The target is a bacteriophage protein, and the starting design is a nanobody, a single antibody domain. Every structure and outcome here is computed rather than measured, so each statement about binding is a prediction drawn from a modeled interface.

Target sequence: MAAGTWTLTNEGRTKLLDGTFDIDSDTWKCALFLSTSNLAAGSTTYAALTNEHANANGYLTGGKSVTLALSGTTTVTVSLTDNTWTASGGSIVARFAVIYEVAGRVLAYALLDSTPADVTVTTGNALNVLGTNGVFTLA

Starting design: QVQLQESGGGLVQAGGSLRLSCVASGRTSGLKDMVWFRQAPGKERKFVAAIKDDVTNYAESVKGRFTISRDNAKNTVHLQMNSLKPEDTAVYYCHSKIKRSKQTYWGKGTQVTVSS

Co-folded model of the target and the binder:
Amino acid sequence: MAAGTWTLTNEGRTKLLDGTFDIDSDTWKCALFLSTSNLAAGSTTYAALTNEHANANGYLTGGKSVTLALSGTTTVTVSLTDNTWTASGGSIVARFAVIYEVAGRVLAYALLDSTPADVTVTTGNALNVLGTNGVFTLA
Amino acid sequence: QVQLQESGGGLVQAGGSLRLSCVASGRTSGLKDMVWFRQAPGKERKFVAAIKDDVTNYAESVKGRFTISRDNAKNTVHLQMNSLKPEDTAVYYCHSKIKRSKQTYWGKGTQVTVSS
Repeated sequence: MAAGTWTLTNEGRTKLLDGTFDIDSDTWKCALFLSTSNLAAGSTTYAALTNEHANANGYLTGGKSVTLALSGTTTVTVSLTDNTWTASGGSIVARFAVIYEVAGRVLAYALLDSTPADVTVTTGNALNVLGTNGVFTLA
Repeated sequence: QVQLQESGGGLVQAGGSLRLSCVASGRTSGLKDMVWFRQAPGKERKFVAAIKDDVTNYAESVKGRFTISRDNAKNTVHLQMNSLKPEDTAVYYCHSKIKRSKQTYWGKGTQVTVSS
């Protein structure tokens, strides 16, 4: 249920280095995708991703707003606010969490479980995406 | 400082179209994105569409009906709204941020009313 290791997309790395992304001031969202998604390290935009969780069961299409923050000096950590979806009216089913800038460029994604299948959260239970321990670091 | 001004709102019958404009003036060189939000009476502001560079994103409720675009020469962003529904009735606001700043800018809003 908690996200493990975040992976920067290929474009995520480039856009960090070329100044397109402004980590602690851009507007960020986190969205949920099924195992059948075309999501990969080469993904570029939210709009091109397939098989986002339906607009149902306590999940709204487009995901939730999240905040990215910088901390540290010698090792700089990029963290995000933890975010939670509570299932209602049915189960929330997802494999990936995706962080993207509000206009659509994708930064990173995480597996929601080490198992290569969708995670299911039943009505009344919460799916938590954890990021306070970091999305990535630069040292 | 930056000032944002919306225009193009009005009364339209369901199925009709409107084109909103948001003109930015002042110190605009640092603006990053342009985002349209809307607020129905008694509701919170909701995301409608965003553009940054050539990348765009839309709320599911407007996808396929609304198109956001930018006129670089005039510091203007447009929202073309087609196939309007009564549910689209709201005050539409444009919003932007300055690069490397937490400071945000909002326009005054333009009313869109869709009659059934």

Residues are numbered sequentially along each chain, not by an antibody numbering scheme. The nanobody sits across two neighboring patches made mostly of loops. One is polar and acidic, running from target Thr20 to Thr27. There, binder Lys32 in CDR1 and Lys52 in CDR2 form salt bridges with target Asp26, and they hydrogen bond to target Ser25 and the Thr20 backbone, respectively. In CDR3, Lys97 bonds to the target Ser25 backbone and Thr27, while the backbone of Arg100 bonds to target Asp22.

The other patch centers on target Val102 to Arg105. Binder Phe47, Ala50, Val55 and Asn57 lie against it, and binder Asp53 pairs with Arg105. Binder Asp33 sits near the like-charged target Glu101, and framework Glu60 touches target Thr61. This design is the first baseline, and each round tests an edit against the best design so far.

## Round 1: Lys99 to Arg

Changing binder Lys99 to Arg in CDR3 leaves predicted affinity about the same. The lysine only grazes target Asp22, whereas the arginine hydrogen bonds to the backbone of target Gly19. Binder Ser101 also gains a backbone hydrogen bond to target Ser25. Exposed hydrogen bonds compete with water, which may be why these add so little. The baseline keeps Lys99.

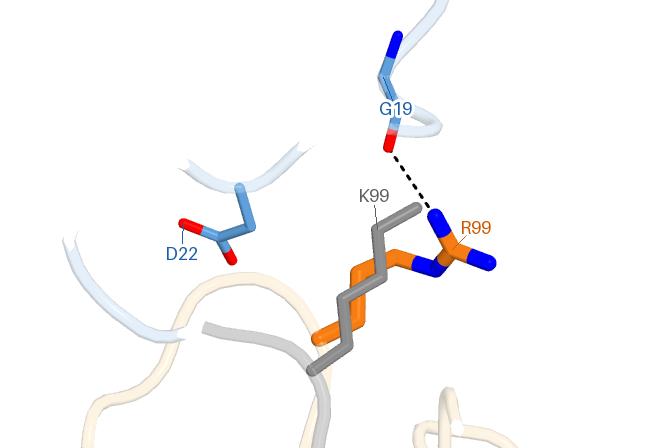
Binder Lys99 to Arg near target Gly19 and Asp22, with the old side chain in gray, the new one in orange and target residues in blue. In every panel, a dashed line is a polar contact in that particular model; a bond that most other predictions lack is treated as absent in the text.

## Round 2: Asn57 to Leu

With binder Asn57 changed to Leu in CDR2, predicted affinity falls sharply. Asparagine rests against target Tyr46 and Ala103 and hydrogen bonds to the Val102 backbone. Leucine is similar in size, but its side chain cannot hydrogen bond, and the variant has no reliable bound pose. The likely lesson is that this spot needs a polar partner for the target backbone as well as a good fit. Asn57 stays.

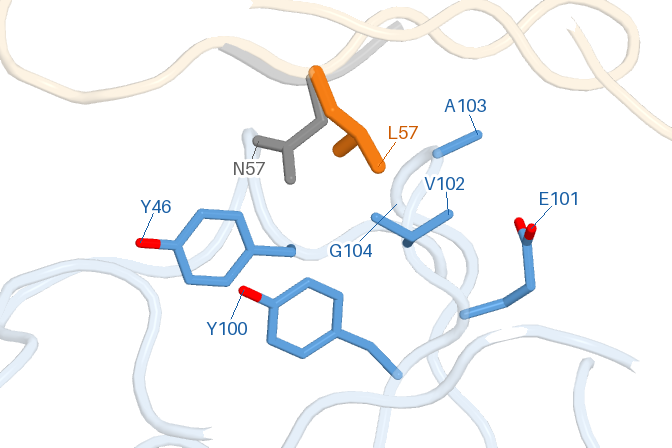
Binder Asn57 to Leu, with the variant laid onto the earlier design's pose, near target Tyr46, Val102 and Ala103.

## Round 3: Asp53 to Thr

Binder Asp53 to Thr, also in CDR2, gives a much lower predicted affinity. Aspartate forms a salt bridge with target Arg105, and the threonine variant cannot be placed on the target with confidence. Threonine is neutral and branches close to the backbone, so either the lost charge or the altered shape could be responsible. The edit is dropped.

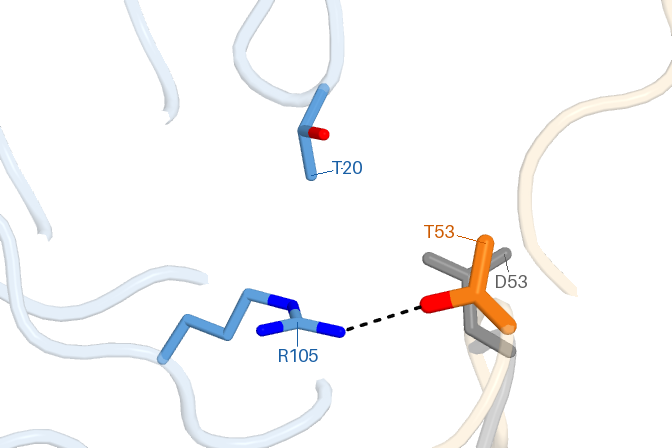
Binder Asp53 to Thr, with target Thr20 and Arg105.

## Round 4: Ala50 to Val

Replacing binder Ala50 with Val in CDR2 makes the design far inferior by the score. The alanine methyl group nestles against target Val102 and Ala103, and with valine no convincing complex emerges. A larger nonpolar group can help where there is a cavity to fill, but these surfaces probably meet too closely to admit two more methyl groups. Ala50 is retained.

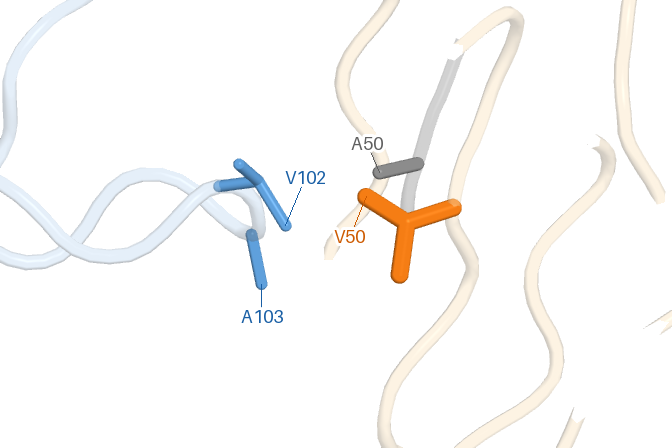
Binder Ala50 to Val beside target Val102 and Ala103.

## Round 5: Lys102 to Tyr

When binder Lys102 in CDR3 becomes Tyr, predicted affinity drops steeply. The lysine makes only glancing contact with target Asp24, yet the tyrosine variant lacks a dependable pose. So slight a contact does not explain so large a loss. The positive charge may help at a distance from the acidic loop, or the ring may disturb the shape of CDR3. The baseline is unchanged.

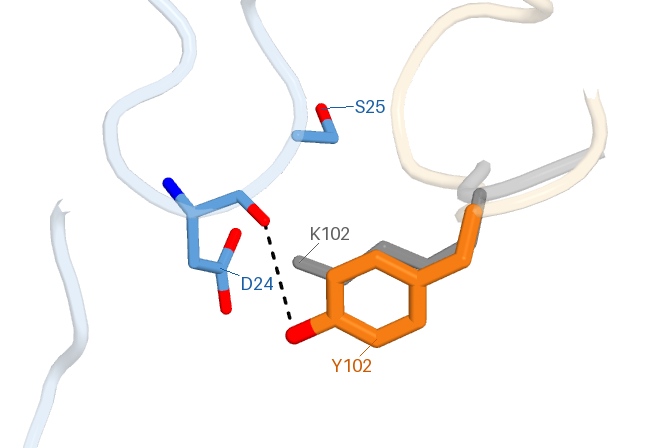
Binder Lys102 to Tyr, with target Asp24 and Ser25.

## Round 6: Arg100 to Leu

The edit of binder Arg100 to Leu in CDR3 lowers predicted affinity. Arginine bonds to target Asp22 through its backbone, and the leucine variant's position on the target is uncertain. Leucine has the same backbone atoms, so the side chain presumably matters indirectly, through attraction to the acidic loop or through the conformation of CDR3. Arg100 stays.

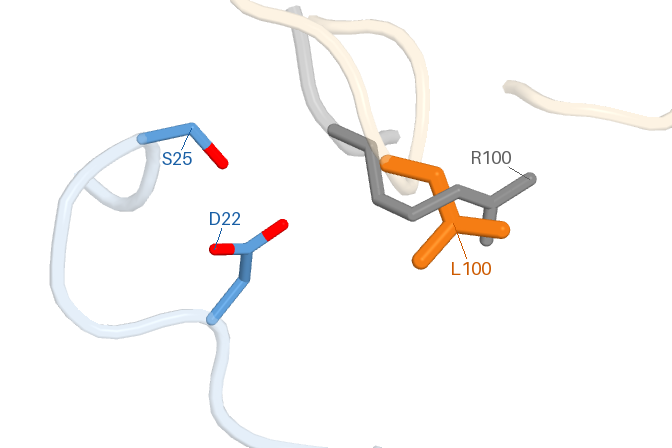
Binder Arg100 to Leu near target Asp22 and Ser25.

## Round 7: Lys32 to Ile

Predicted affinity holds roughly steady when binder Lys32 in CDR1 becomes Ile. Lysine hydrogen bonds to target Ser25, including its backbone, and forms a salt bridge with target Asp26. Isoleucine gives all this up and merely brushes Asp26. The contacts alone would suggest a loss, but binder Lys52 also serves Asp26 in the baseline and may make Lys32 partly redundant. With no gain, the edit is not carried forward.

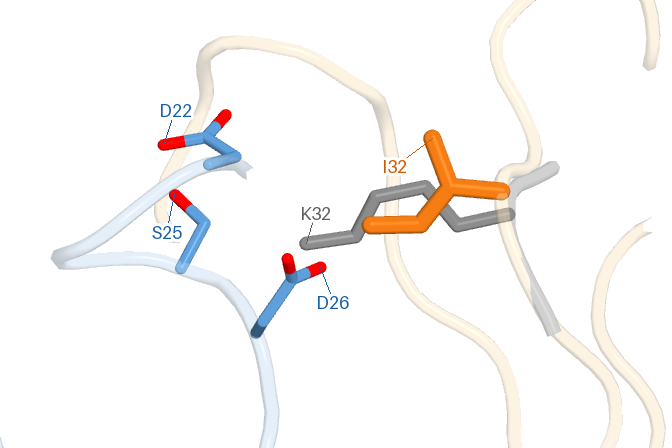
Binder Lys32 to Ile, with target Asp22, Ser25 and Asp26.

## Round 8: Asp53 to Asn

Binder Asp53 to Asn sends predicted affinity far below the baseline. The salt bridge to target Arg105 is no longer possible, and no trustworthy pose is found. Asparagine keeps nearly the shape of aspartate while removing its charge. Together with the threonine result, this points to the negative charge as the important feature. Asp53 remains.

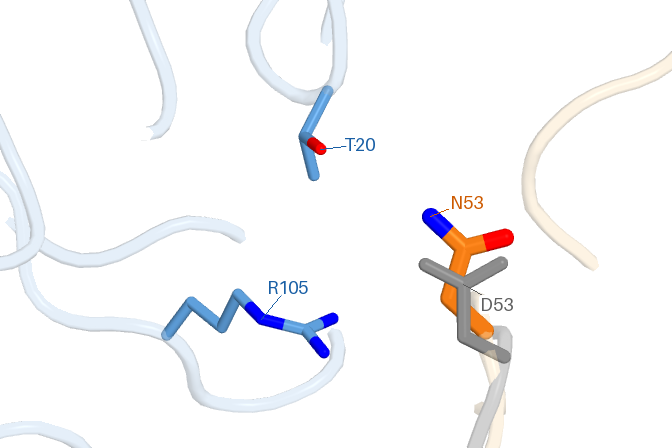
Binder Asp53 to Asn, with target Thr20 and Arg105.

## Round 9: Lys52 to Tyr

With binder Lys52 changed to Tyr in CDR2, predicted affinity rises. Lysine hydrogen bonds to the target Thr20 backbone and pairs with Asp26. Tyrosine loses the salt bridge but keeps a bond to that backbone, leans against Thr20, and bonds to target Arg105 through its own backbone. A broad side chain that both covers surface and donates a hydrogen bond seems to suit this site.

Other contacts shift too. Binder Lys32 gains a bond to the target Thr20 backbone and loses one to Ser25. Binder Val55 reaches target Thr45, binder Lys102 pairs with target Asp24, and binder Arg100 loses its bond to target Asp22. Some of the benefit may come from this resettling. The Tyr52 design becomes the baseline.

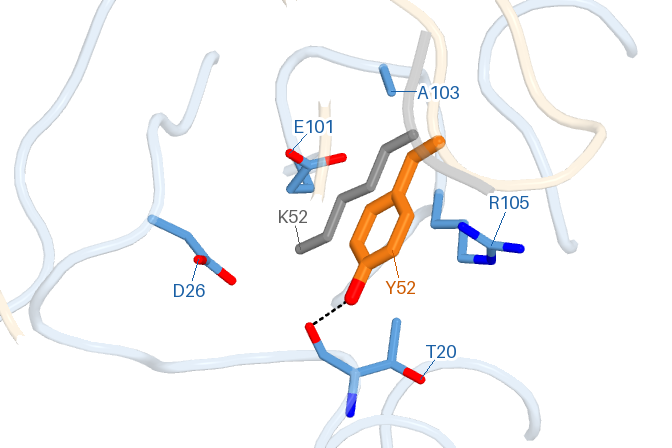
Binder Lys52 to Tyr among target Thr20, Asp26, Glu101 and Arg105.

## Round 10: Tyr52 to Arg

Binder Tyr52 to Arg is about level with the new baseline by the score. Arginine keeps the bond to the target Thr20 backbone, forms salt bridges with target Asp26 and Glu101, and lies against Glu101. In exchange, tyrosine's packing with Thr20 and its backbone bond to Arg105 disappear.

Binder Lys32 swings back from target Thr20 to Ser25, binder Asp33 meets target Val102, and binder Arg100 recovers its bond to target Asp22. Contacts with target Thr45 and Thr61 are lost. Tyrosine and arginine both end in a large, flat group that packs against the target, which may be what lysine lacks here. The baseline keeps Tyr52.

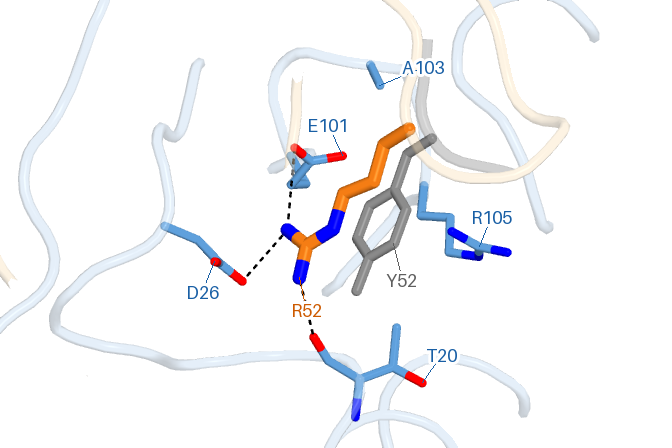
Binder Tyr52 to Arg among target Thr20, Asp26, Glu101 and Arg105.

## Round 11: Ala50 to Val

Binder Ala50 to Val, now alongside Tyr52, brings a large fall in predicted affinity. Alanine still fits against target Val102 and Ala103, and the valine variant again has no well-defined pose. The same result in two backgrounds strengthens the inference that space here is tight. Ala50 stays.

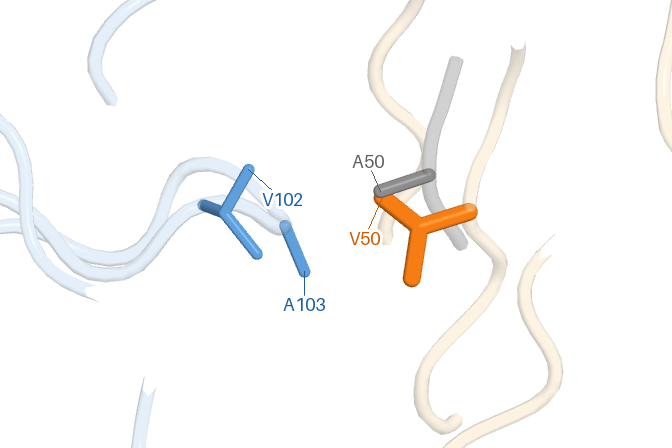
Binder Ala50 to Val in the Tyr52 design, beside target Val102 and Ala103.

## Round 12: Ser101 to Tyr

After binder Ser101 in CDR3 becomes Tyr, predicted affinity is much lower. Serine lightly touches target Asp22 and Ser25, while tyrosine finds no consistent partner. Binder Lys32 also loses its bond to the target Thr20 backbone and its salt bridge with Asp26. Losing the Asp26 pairing cost little in round 7, so the ring may be upsetting the fit of the loops more broadly. The edit is discarded.

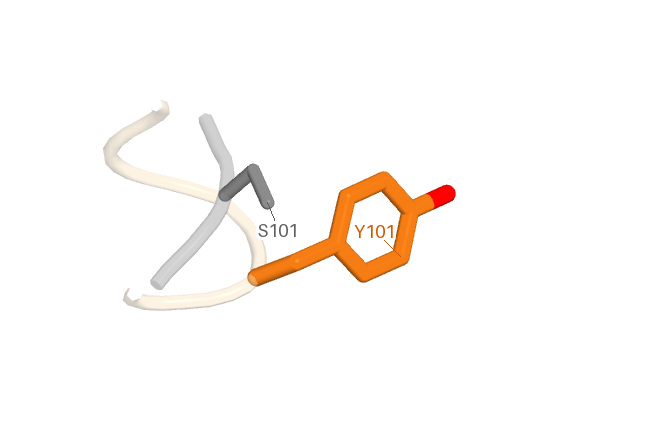
Binder Ser101 to Tyr, with no target residue close enough to be drawn.

## Round 13: Lys99 to Arg

Binder Lys99 to Arg, made on the Tyr52 baseline, is superior by the score. Here the lysine rests against target Gly19, while the arginine only skims Asp22, so its own contacts do not explain the gain. Elsewhere, binder Lys32 gains a salt bridge with target Asp22, and binder Arg100 regains its backbone bond to that residue. Binder Ala50 loses contact with target Val102, and binder Lys102 parts from target Asp24.

The benefit may lie in how the loops settle around Asp22. The same edit made no real difference in round 1, so its value appears to depend on the residue at position 52. Arg99 joins the baseline.

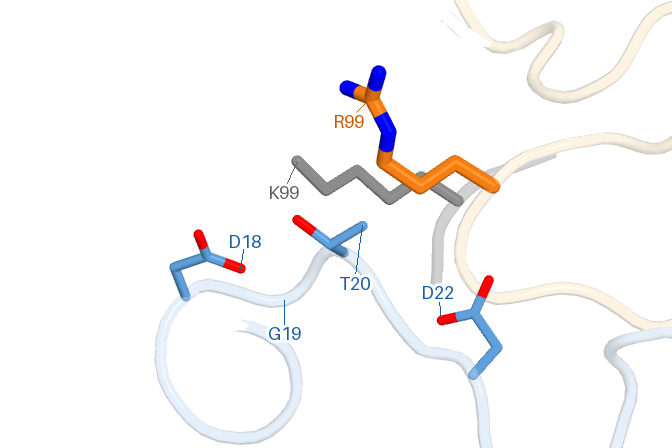
Binder Lys99 to Arg in the Tyr52 design, near target Asp18, Gly19, Thr20 and Asp22.

## Round 14: Val55 to Ile

Changing binder Val55 to Ile in CDR2 has little effect on predicted affinity. Valine touches target Thr45, Gly104 and Arg105, whereas isoleucine keeps only Thr45. Binder Asn57 also loses a backbone-to-backbone hydrogen bond with target Ala103. The site seems to tolerate the extra carbon without rewarding it, and Val55 is kept.

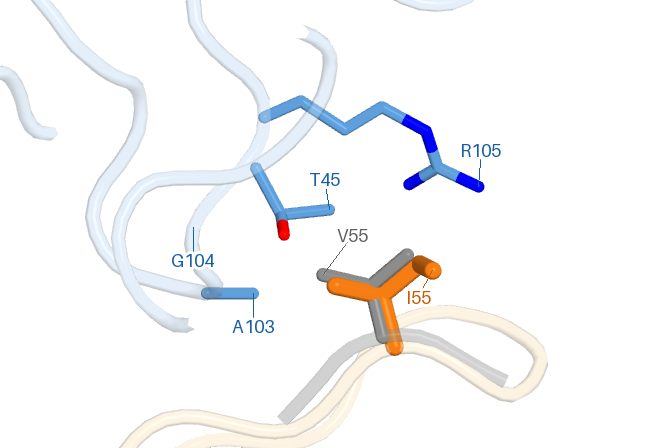
Binder Val55 to Ile, with target Thr45, Ala103, Gly104 and Arg105.

## Round 15: Arg100 to Gln

Predicted affinity falls when binder Arg100 becomes Gln. The backbone bond to target Asp22 fades to a faint contact, and binder Lys32 loses its salt bridge there, although binder Lys102 pairs with target Asp24 again. Polar glutamine and nonpolar leucine both fall short of arginine, which suggests that its charge or reach helps hold CDR3 by the acidic loop. Arg100 remains.

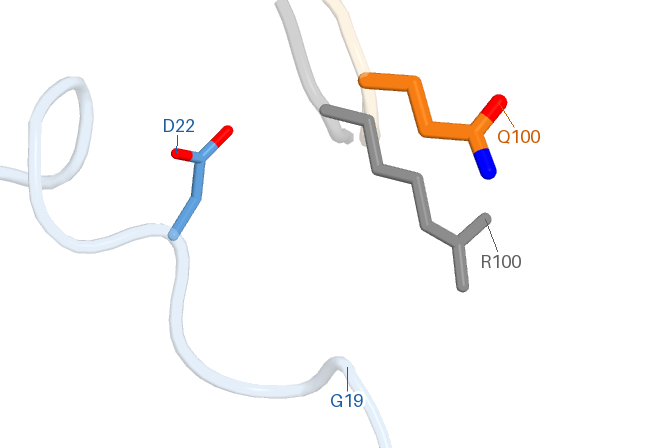
Binder Arg100 to Gln near target Gly19 and Asp22.

## Round 16: Asp33 to Thr

Binder Asp33 to Thr in CDR1 gives a higher predicted affinity. Aspartate sits close to two like charges, target Asp26 and Glu101. Threonine instead hydrogen bonds to Glu101 and fits against target Val102 and Ala103. It probably helps by removing repulsion while offering a hydroxyl to the acid and a methyl to the nonpolar patch.

Binder Lys32 and Lys97 both lose salt bridges with target Asp22. Lys97 also trades a bond to target Ser25 for bonds to that residue's backbone and to Thr27. Thr33 is carried into the baseline.

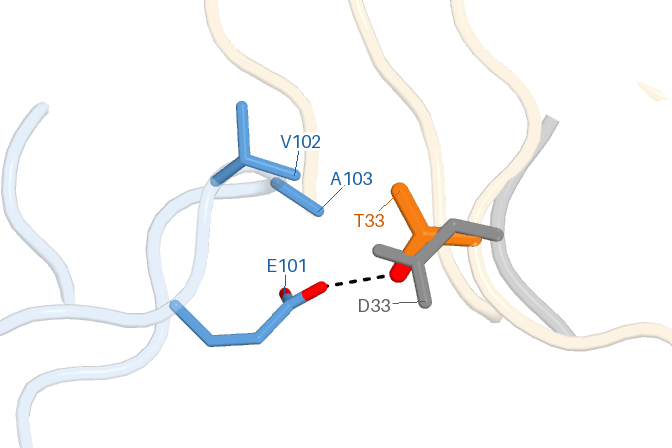
Binder Asp33 to Thr beside target Glu101, Val102 and Ala103.

## Round 17: Asp53 to Glu

With binder Asp53 changed to Glu, predicted affinity is essentially unchanged. The longer side chain keeps the salt bridge with target Arg105, though binder Tyr52 no longer leans on target Thr20. Given the large losses with threonine and asparagine, charge appears to matter more here than exact length. The baseline keeps Asp53.

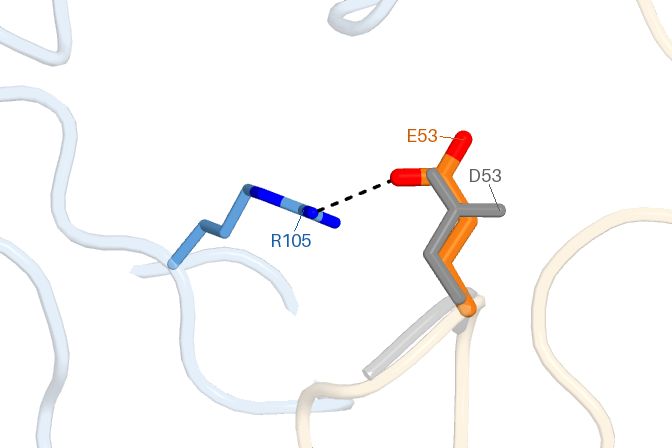
Binder Asp53 to Glu, with target Arg105.

## What the target wants

The best design carries three edits: Asp33 to Thr, Lys52 to Tyr and Lys99 to Arg. Its predicted affinity is far higher than that of the starting design, although confidence in the modeled interface is only moderate.

Final design: QVQLQESGGGLVQAGGSLRLSCVASGRTSGLKTMVWFRQAPGKERKFVAAIYDDVTNYAESVKGRFTISRDNAKNTVHLQMNSLKPEDTAVYYCHSKIRRSKQTYWGKGTQVTVSS

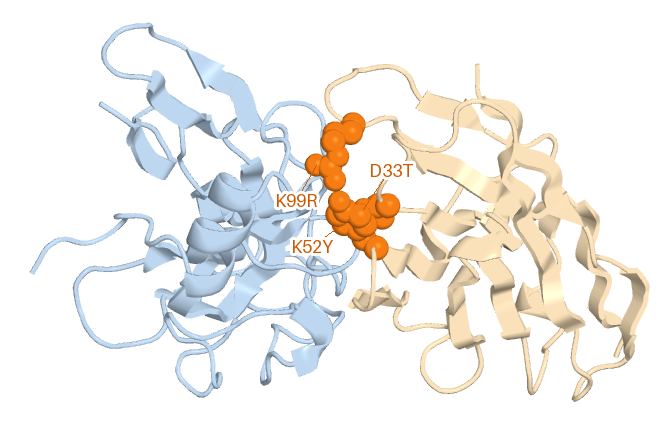
The whole final complex, with the target in pale blue, the binder in pale orange and the side chains that differ from the start as orange spheres.

Around target Val102 to Arg105, the predictions favor a close fit with well-placed polar groups. Binder position 50 wants a small residue such as alanine, and position 57 favors asparagine, which can bond to the target backbone. Position 53 needs an acid facing target Arg105, which binder Asp54 also engages in the final model. Neutral threonine suits position 33 beside target Glu101, and either valine or isoleucine serves at position 55. Framework Phe47 also covers target Val102, but is untested.

Toward the acidic loop, the predictions favor a large hydrogen bond donor at binder position 52, either tyrosine or arginine. They also favor keeping CDR3 positively charged, with Arg100, Lys102 and, alongside Tyr52, Arg99. Binder Lys97 bonds to target Ser25 and Thr27 but is likewise untested, while Lys32 is replaceable in the starting design despite its contacts.

The changes to avoid, by these predictions, are extra bulk at binder position 50, a neutral residue at 53, a nonpolar one at 57, an acid at 33, loss of Arg100, and tyrosine at 101 or 102.